User: How does a nanobody grip a bacterial anti-sigma factor antagonist at a site where greasy helical side chains lie among charged groups and exposed backbone? It has to cover the first while finding partners for the rest.

The target is: MKITIENGKETVINLSGQLDTLTSIDLEKEITPILQGEAQTVVLNGAELTYISSAGLRLLLTLQKGMKSKGGSFRLKNIQNEIMEILNITGFSHILTIE

The starting nanobody is: QVQLQESGGGLVQPGGSLRLSCAASGFTSGELAMSWVRQAPGEGREWVSRIDTIIDRTYYADSVKGRFTIARDNVKNTLYLLMDSLKSDDTAVYYCARLVLLPGTNKYRYYWGQGTQVTVSS

Predicted structure:
């Protein structure tokens, strides 16, 4: 899995490939400084995200809770249909902004 | 071997209370939701209550809101349904279910228990 972070007015996390148990460890390392830093708006771009494990889903919750706790926002964009179905059935559509 | 076993059903008078339990074994990681579903004789299955396990959010059917409480014990791997103010309309077989993401896929499966009978009658 490839992770690209674009810092600017919004912090954009671009994911490419599979977010499984092992690659979730890599993503967690990238999001920790974002949550501890001054970023106020984070967007996860899932245009090339093809798979998400339950470990990956828990990182989405970590991002949502972490950004909310510091008064910021977190949203997803370009989520593929199969991933969107998982987000719907897991209840994430109730708590996330998905474009 | 994924197994779900309900218990705690029985005969109770209207206005009474019961606690249902659902013990789970053989599950790996990937659990997305836990549910109670009931089926009265000659009817289809009706969703009663649900926990979305990752976001930890609970839901109830309108017919049971304020009377039933869903809870879980992750250490014992057990799901509960606390039922108060029972009515004759609550008479059914109660099933627990688990929604699991199949490892390495974007697909999911429900696993079901065998059910426990709840009968509310004077």
């Amino acid at each position: 899995m490839k992770i690209t972070i674009e810092n600017g007015k919004e912090t954009v996390i671009n994911l490419s490939g599979q977010l499984d148990t092992l690659t979730s460890i890599d993503l967690e390392k990238e999001i920790t400084p974002i949550l501890q830093g001054e970023a106020q708006t984070v967007v996860l771009n899932g245009a090339e995200l093809t798979y998400i494990s339950s470990a990956g889903l828990r990182l989405l919750l970590t991002l949502q809770k972490g950004m909310k706790s510091k008064g910021g926002s977190f949203r997803l964009k370009n989520i593929q249909n199969e991933i969107m179905e998982i987000l719907n059935i897991t209840g994430f559509s109730h708590i996330l902004t998905i474009e | 071997q994924v197994q779900l076993q309900e218990s705690g059903g029985g005969l109770v008078q209207p206005g009474g209370s019961l606690r249902l339990s659902c013990a789970a074994s053989g599950f790996t990681s990937g659990e997305l939701a836990m549910s109670w579903v009931r089926q009265a004789p000659g009817e289809g299955r009706e969703w009663v209550s649900r926990i979305d396990t990752i976001i930890d959010r609970t839901y109830y059917a309108d017919s049971v809101k304020g009377r039933f409480t869903i809870a879980r014990d992750n250490v014992k791997n057990t799901l509960y349904l606390l039922m108060d103010s029972l009515k004759s309309d609550d008479t059914a077989v109660y099933y627990c279910a688990r929604l699991v993401l199949l490892p390495g896929t974007n697909k999911y499966r429900y696993y079901w228990g065998q059910g426990t009978q709840v009968t509310v009658s004077s």

Advisor: That depends on side-chain shape as well as polarity. All structures and binding effects here are computed, not measured. Numbering runs sequentially along each chain, and each candidate is compared with the template, the best design so far.

User: Any binding penalty from R50F+I54Y+Y108A? Binder Arg50 hydrogen-bonds to target Ile89's backbone, binder Ile54 touches target Leu57, Arg58 and Phe92, and binder Tyr108 meets target Glu85 and Ile89.

Advisor: Yes, a large predicted penalty, with no reliable pose. Removing the hydrogen-bonding groups of Arg50 and Tyr108 may contribute, as may crowding at 54.

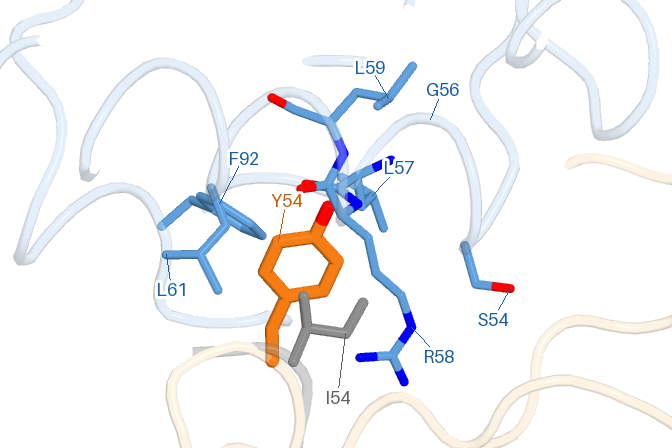
I54Y overlaid near target Leu57, Arg58 and Phe92, with the old side chain gray, the new orange and the target blue. Throughout, dashed lines are the polar contacts of just the one model drawn; only those that persist from model to model count as bonds in the text.

User: Would R57M+L99D bind less well than the template? Binder Arg57 rests against target His94, and binder Leu99 against target Ile89.

Advisor: Yes, far less well in the prediction, and its placement is uncertain. Burying aspartate's charge against isoleucine is a plausible cost.

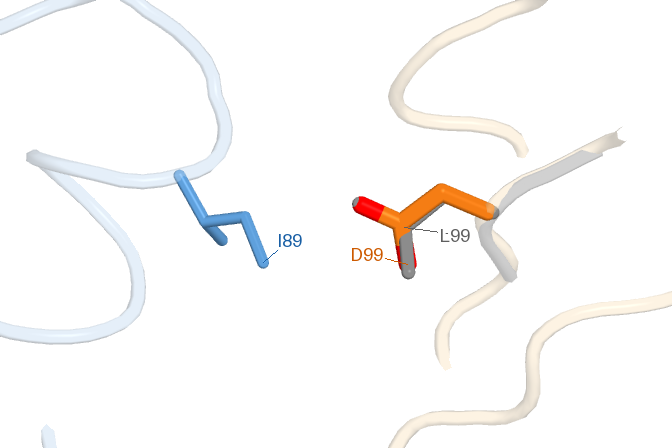
L99D overlaid beside target Ile89.

User: Before I order G30L+R57S+Y110V, does it hurt binding? Binder Gly30 and Tyr110 graze target Ser54 and Ile89 respectively; Arg57 meets target His94.

Advisor: Yes, predicted binding suffers badly. No dependable pose emerges, and the old contacts don't single out a cause.

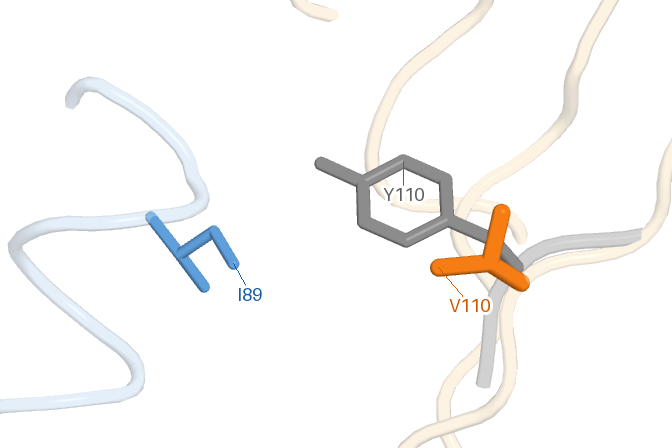
Y110V overlaid beside target Ile89.

User: Is T105V+N106Y enhancing, neutral or detrimental? Binder Thr105 brushes target Tyr51, while binder Asn106 hydrogen-bonds to the target's Thr50 backbone and Glu82.

Advisor: Strongly detrimental to predicted affinity, with the geometry unresolved. Tyrosine probably cannot reproduce the small amide's hydrogen bonds.

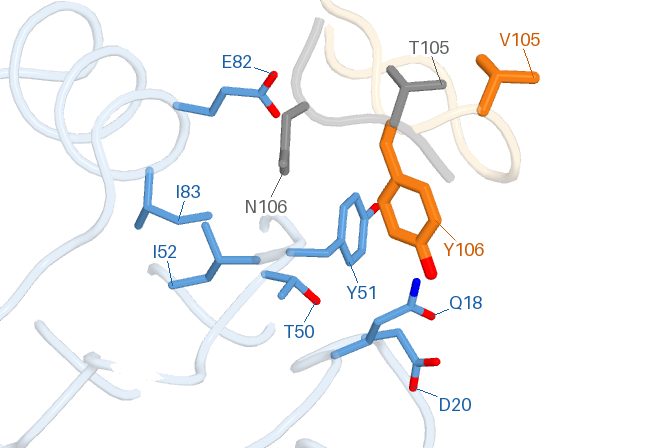
T105V+N106Y overlaid near target Thr50, Tyr51 and Glu82.

User: Does G30N+I54W+G104V hurt binding? Gly30 skims target Ser54, Ile54 lies against target Leu57 and Phe92, and binder Gly104's backbone hydrogen-bonds to target Tyr51.

Advisor: Yes, modelled binding falls sharply, without a settled pose. Tryptophan may be too bulky, and valine may distort a CDR3 backbone suited to glycine.

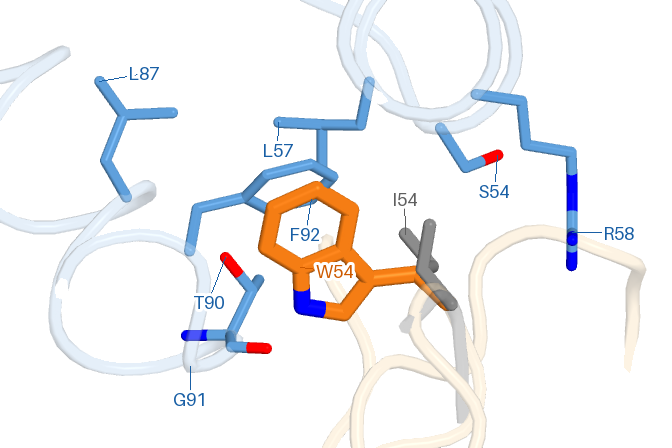
I54W overlaid near target Leu57, Arg58 and Phe92.

User: Would L32W+Y108N help or hurt? Binder Leu32 touches target Thr90; Tyr108 covers target Ile89 and hydrogen-bonds to target Glu85.

Advisor: It is predicted to hurt greatly. The arrangement is uncertain, but one position may be overfilled and the other underfilled.

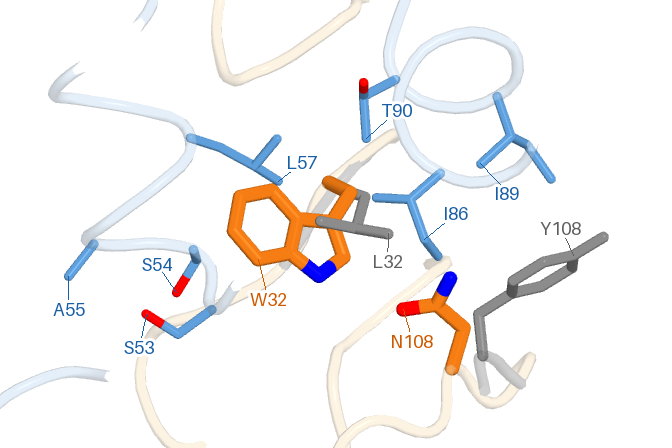
L32W+Y108N overlaid near target Ile86, Ile89 and Thr90.

User: Any penalty from L32N+N106H? Leu32 meets target Thr90, and Asn106 bridges target Thr50 and Glu82.

Advisor: Yes, a heavy computed penalty, with no trustworthy pose. Lost nonpolar packing and disturbed hydrogen bonds could both contribute.

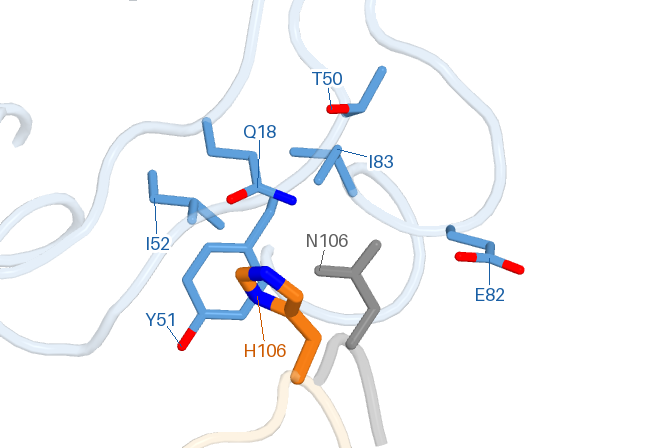
N106H overlaid near target Thr50, Tyr51 and Glu82.

User: Would L32I+G104W bind less well? Leu32 contacts target Thr90, and Gly104's backbone bonds to target Tyr51.

Advisor: Yes, much weaker binding is expected, with no clear placement. Replacing glycine with tryptophan is the more drastic mutation, so it is the likelier cause.

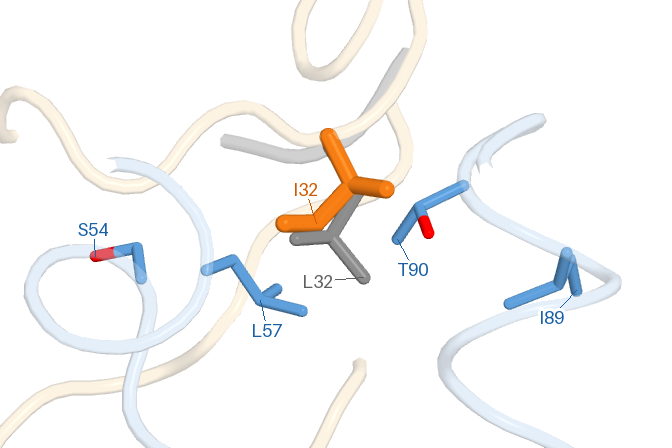
L32I overlaid near target Ile89 and Thr90.

User: Before I order R57S+L101H+T105A, does binding suffer? These binder residues touch target His94, Ser53 and, faintly, Tyr51, respectively.

Advisor: Yes, severely in the prediction, and the pose is doubtful. Two shortened side chains and a polar ring replacing leucine may erode packing.

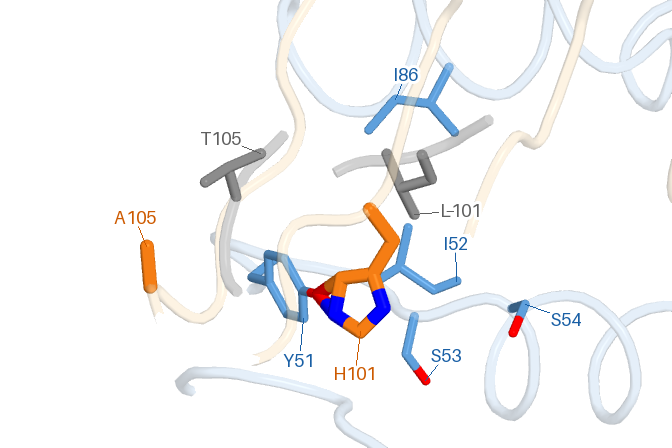
L101H+T105A near target Tyr51, Ser53 and Ile86.

User: How would you classify I55P+T105R? Binder Ile55 nestles against target Gly91, Phe92 and Ile95; Thr105 grazes target Tyr51.

Advisor: Highly detrimental, as modelled, with no convincing pose. Proline could bend CDR2 while giving up isoleucine's hydrophobic reach.

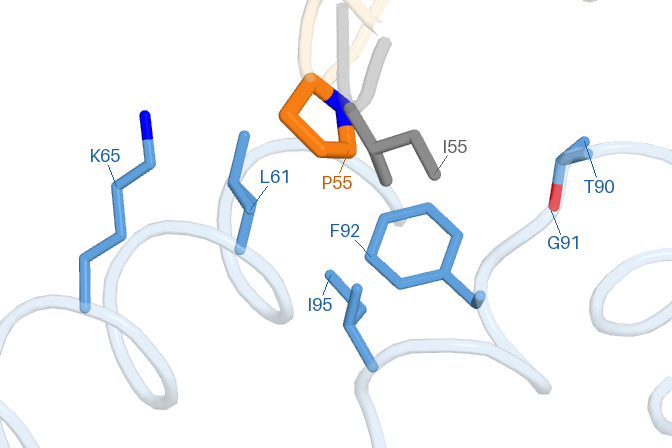
I55P overlaid near target Gly91, Phe92 and Ile95.

User: Does L32I+T105K+R109K hurt binding? Leu32 touches target Thr90, Thr105 skims target Tyr51, and binder Arg109 has no consistent partner.

Advisor: No, it helps predicted binding greatly and becomes the template. Ile32 keeps the target Thr90 contact, Lys105 still only skims, and Lys109 stays unengaged, while binder Leu101 gains target Ile86. Subtle repacking may explain this, though no mutation can take sole credit. L32I's presence here further implicates G104W in the earlier loss.

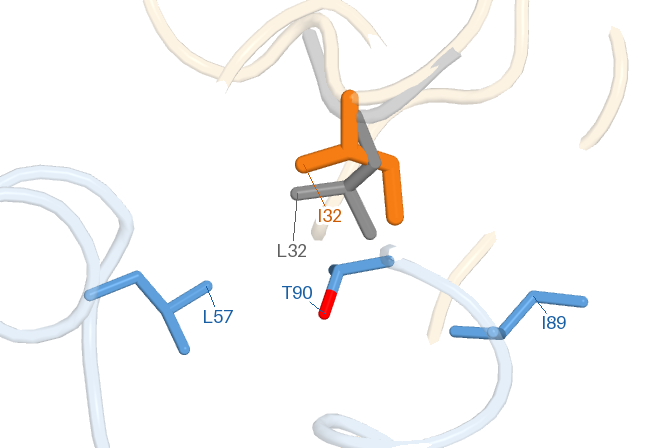
L32I near target Leu57, Ile89 and Thr90.

User: Would G104A+K105N help or hurt? Gly104 bonds through its backbone to target Tyr51, which binder Lys105 scarcely reaches.

Advisor: Hurt, by a wide predicted margin, leaving the pose unresolved. Even a methyl group may disturb the loop at 104, although losing lysine could also matter.

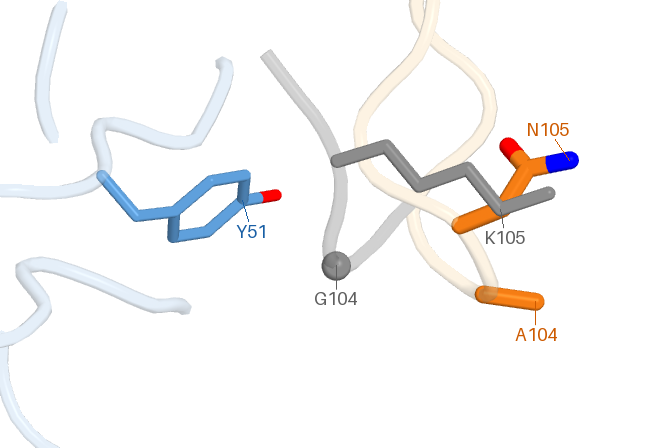
G104A+K105N overlaid beside target Tyr51.

User: Any penalty from G30D+L99I? Gly30 brushes target Ser54, and Leu99 leans on target Ile89.

Advisor: None; it's a predicted bonus, and this becomes the template. Asp30 hydrogen-bonds to target Ser54, Ile99 retains target Ile89, and binder Ile32 now reaches it too. These gains may outweigh binder Tyr108 losing its hydrogen bond to target Glu85 and its contact with target Ile86.

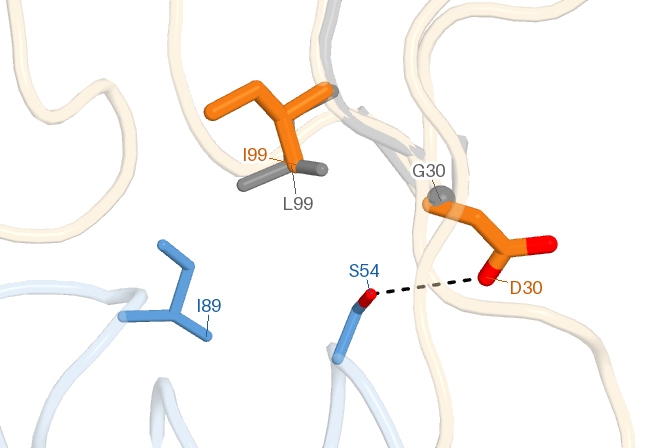
G30D+L99I near target Ser54 and Ile89.

User: Would T53I+R57M bind less well? Binder Thr53 lacks a steady contact, and Arg57 lies against target His94.

Advisor: No, it is expected to bind better, and both mutations join the template. Ile53 finds no lasting partner and Met57 just grazes target Ile95, while binder Leu101 gains target Ser54. These contacts don't clearly explain the gain, but R57M's presence makes L99D the likelier culprit in their earlier pairing.

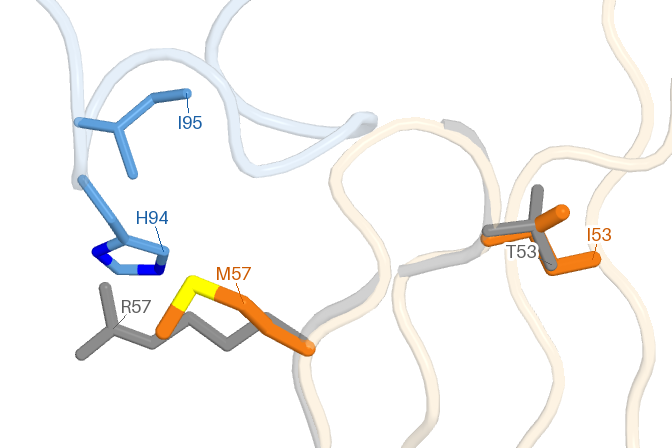
T53I+R57M with target His94 and Ile95.

User: Before I order D52I+G104R, does it hurt? Binder Asp52 touches target Thr90, and Gly104's backbone bonds to target Tyr51.

Advisor: Yes, computed binding drops steeply. Ile52 still meets target Thr90, but Arg104 bonds to target Gln18 instead of Tyr51. Binder Tyr59 loses target His94, and Asn106 its bond to target Glu82, suggesting a shift that the new bond cannot repay.

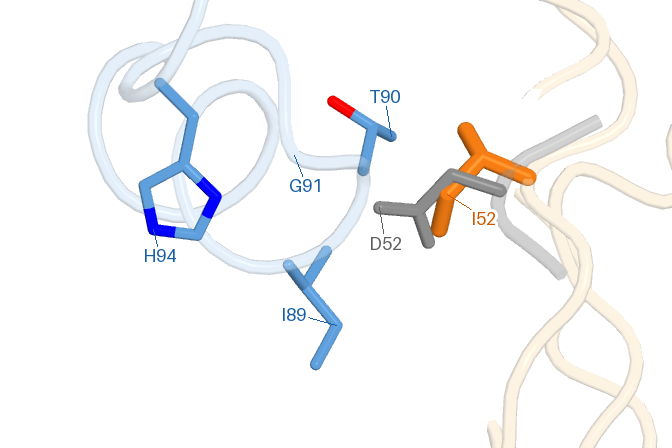
D52I near target Ile89, Thr90 and His94.

User: Is D52H+I55N+I99Y enhancing, neutral or detrimental? Asp52 meets target Thr90, Ile55 target Phe92 and Ile95, and Ile99 target Ile89.

Advisor: Very detrimental in the prediction, with no secure pose. Asparagine probably suits the greasy patch poorly, and the new rings may crowd their neighbours.

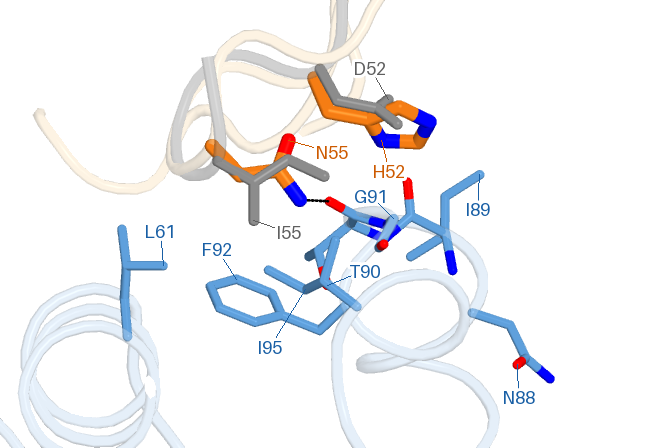
D52H+I55N near target Thr90, Phe92 and Ile95.

User: Which design is best overall, and what does this target want?

Advisor: The best carries G30D+L32I+T53I+R57M+L99I+T105K+R109K and is predicted to bind far better than the start, with a confidently modelled interface: QVQLQESGGGLVQPGGSLRLSCAASGFTSDEIAMSWVRQAPGEGREWVSRIDIIIDMTYYADSVKGRFTIARDNVKNTLYLLMDSLKSDDTAVYYCARIVLLPGKNKYKYYWGQGTQVTVSS

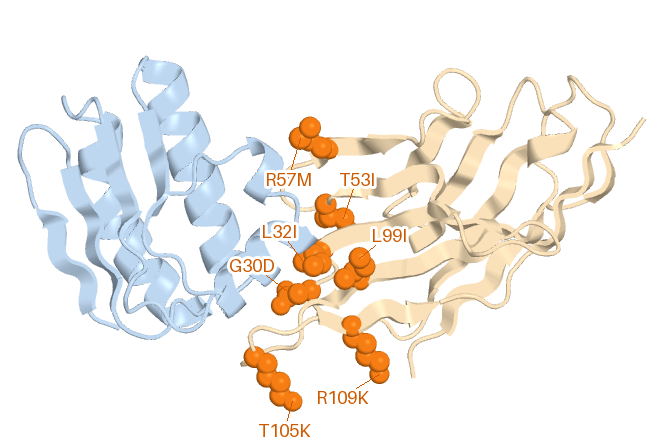
The final complex, with the target pale blue, the binder pale orange and mutated side chains as orange spheres.

The predictions favor aliphatic side chains over the target's helical patch: binder Ile32 and Ile99 on target Ile89, binder Ile54 and Ile55 around target Phe92, and binder Leu101 on target Ile86. Binder Tyr59 and Tyr108 add aromatic packing against target His94 and Ile89, and binder Asp52 rests on target Thr90.

Around that core, they favor hydrogen bonds from binder Asp30 to target Ser54, binder Arg50 to target Ile89's backbone, binder Gly104 to target Tyr51, and binder Asn106 to target Thr50 and Glu82.

They disfavor candidates that put rings or polar groups at the aliphatic positions, or replace Gly104 or Asn106. Because mutations always come in combination here, each single-position preference remains an inference.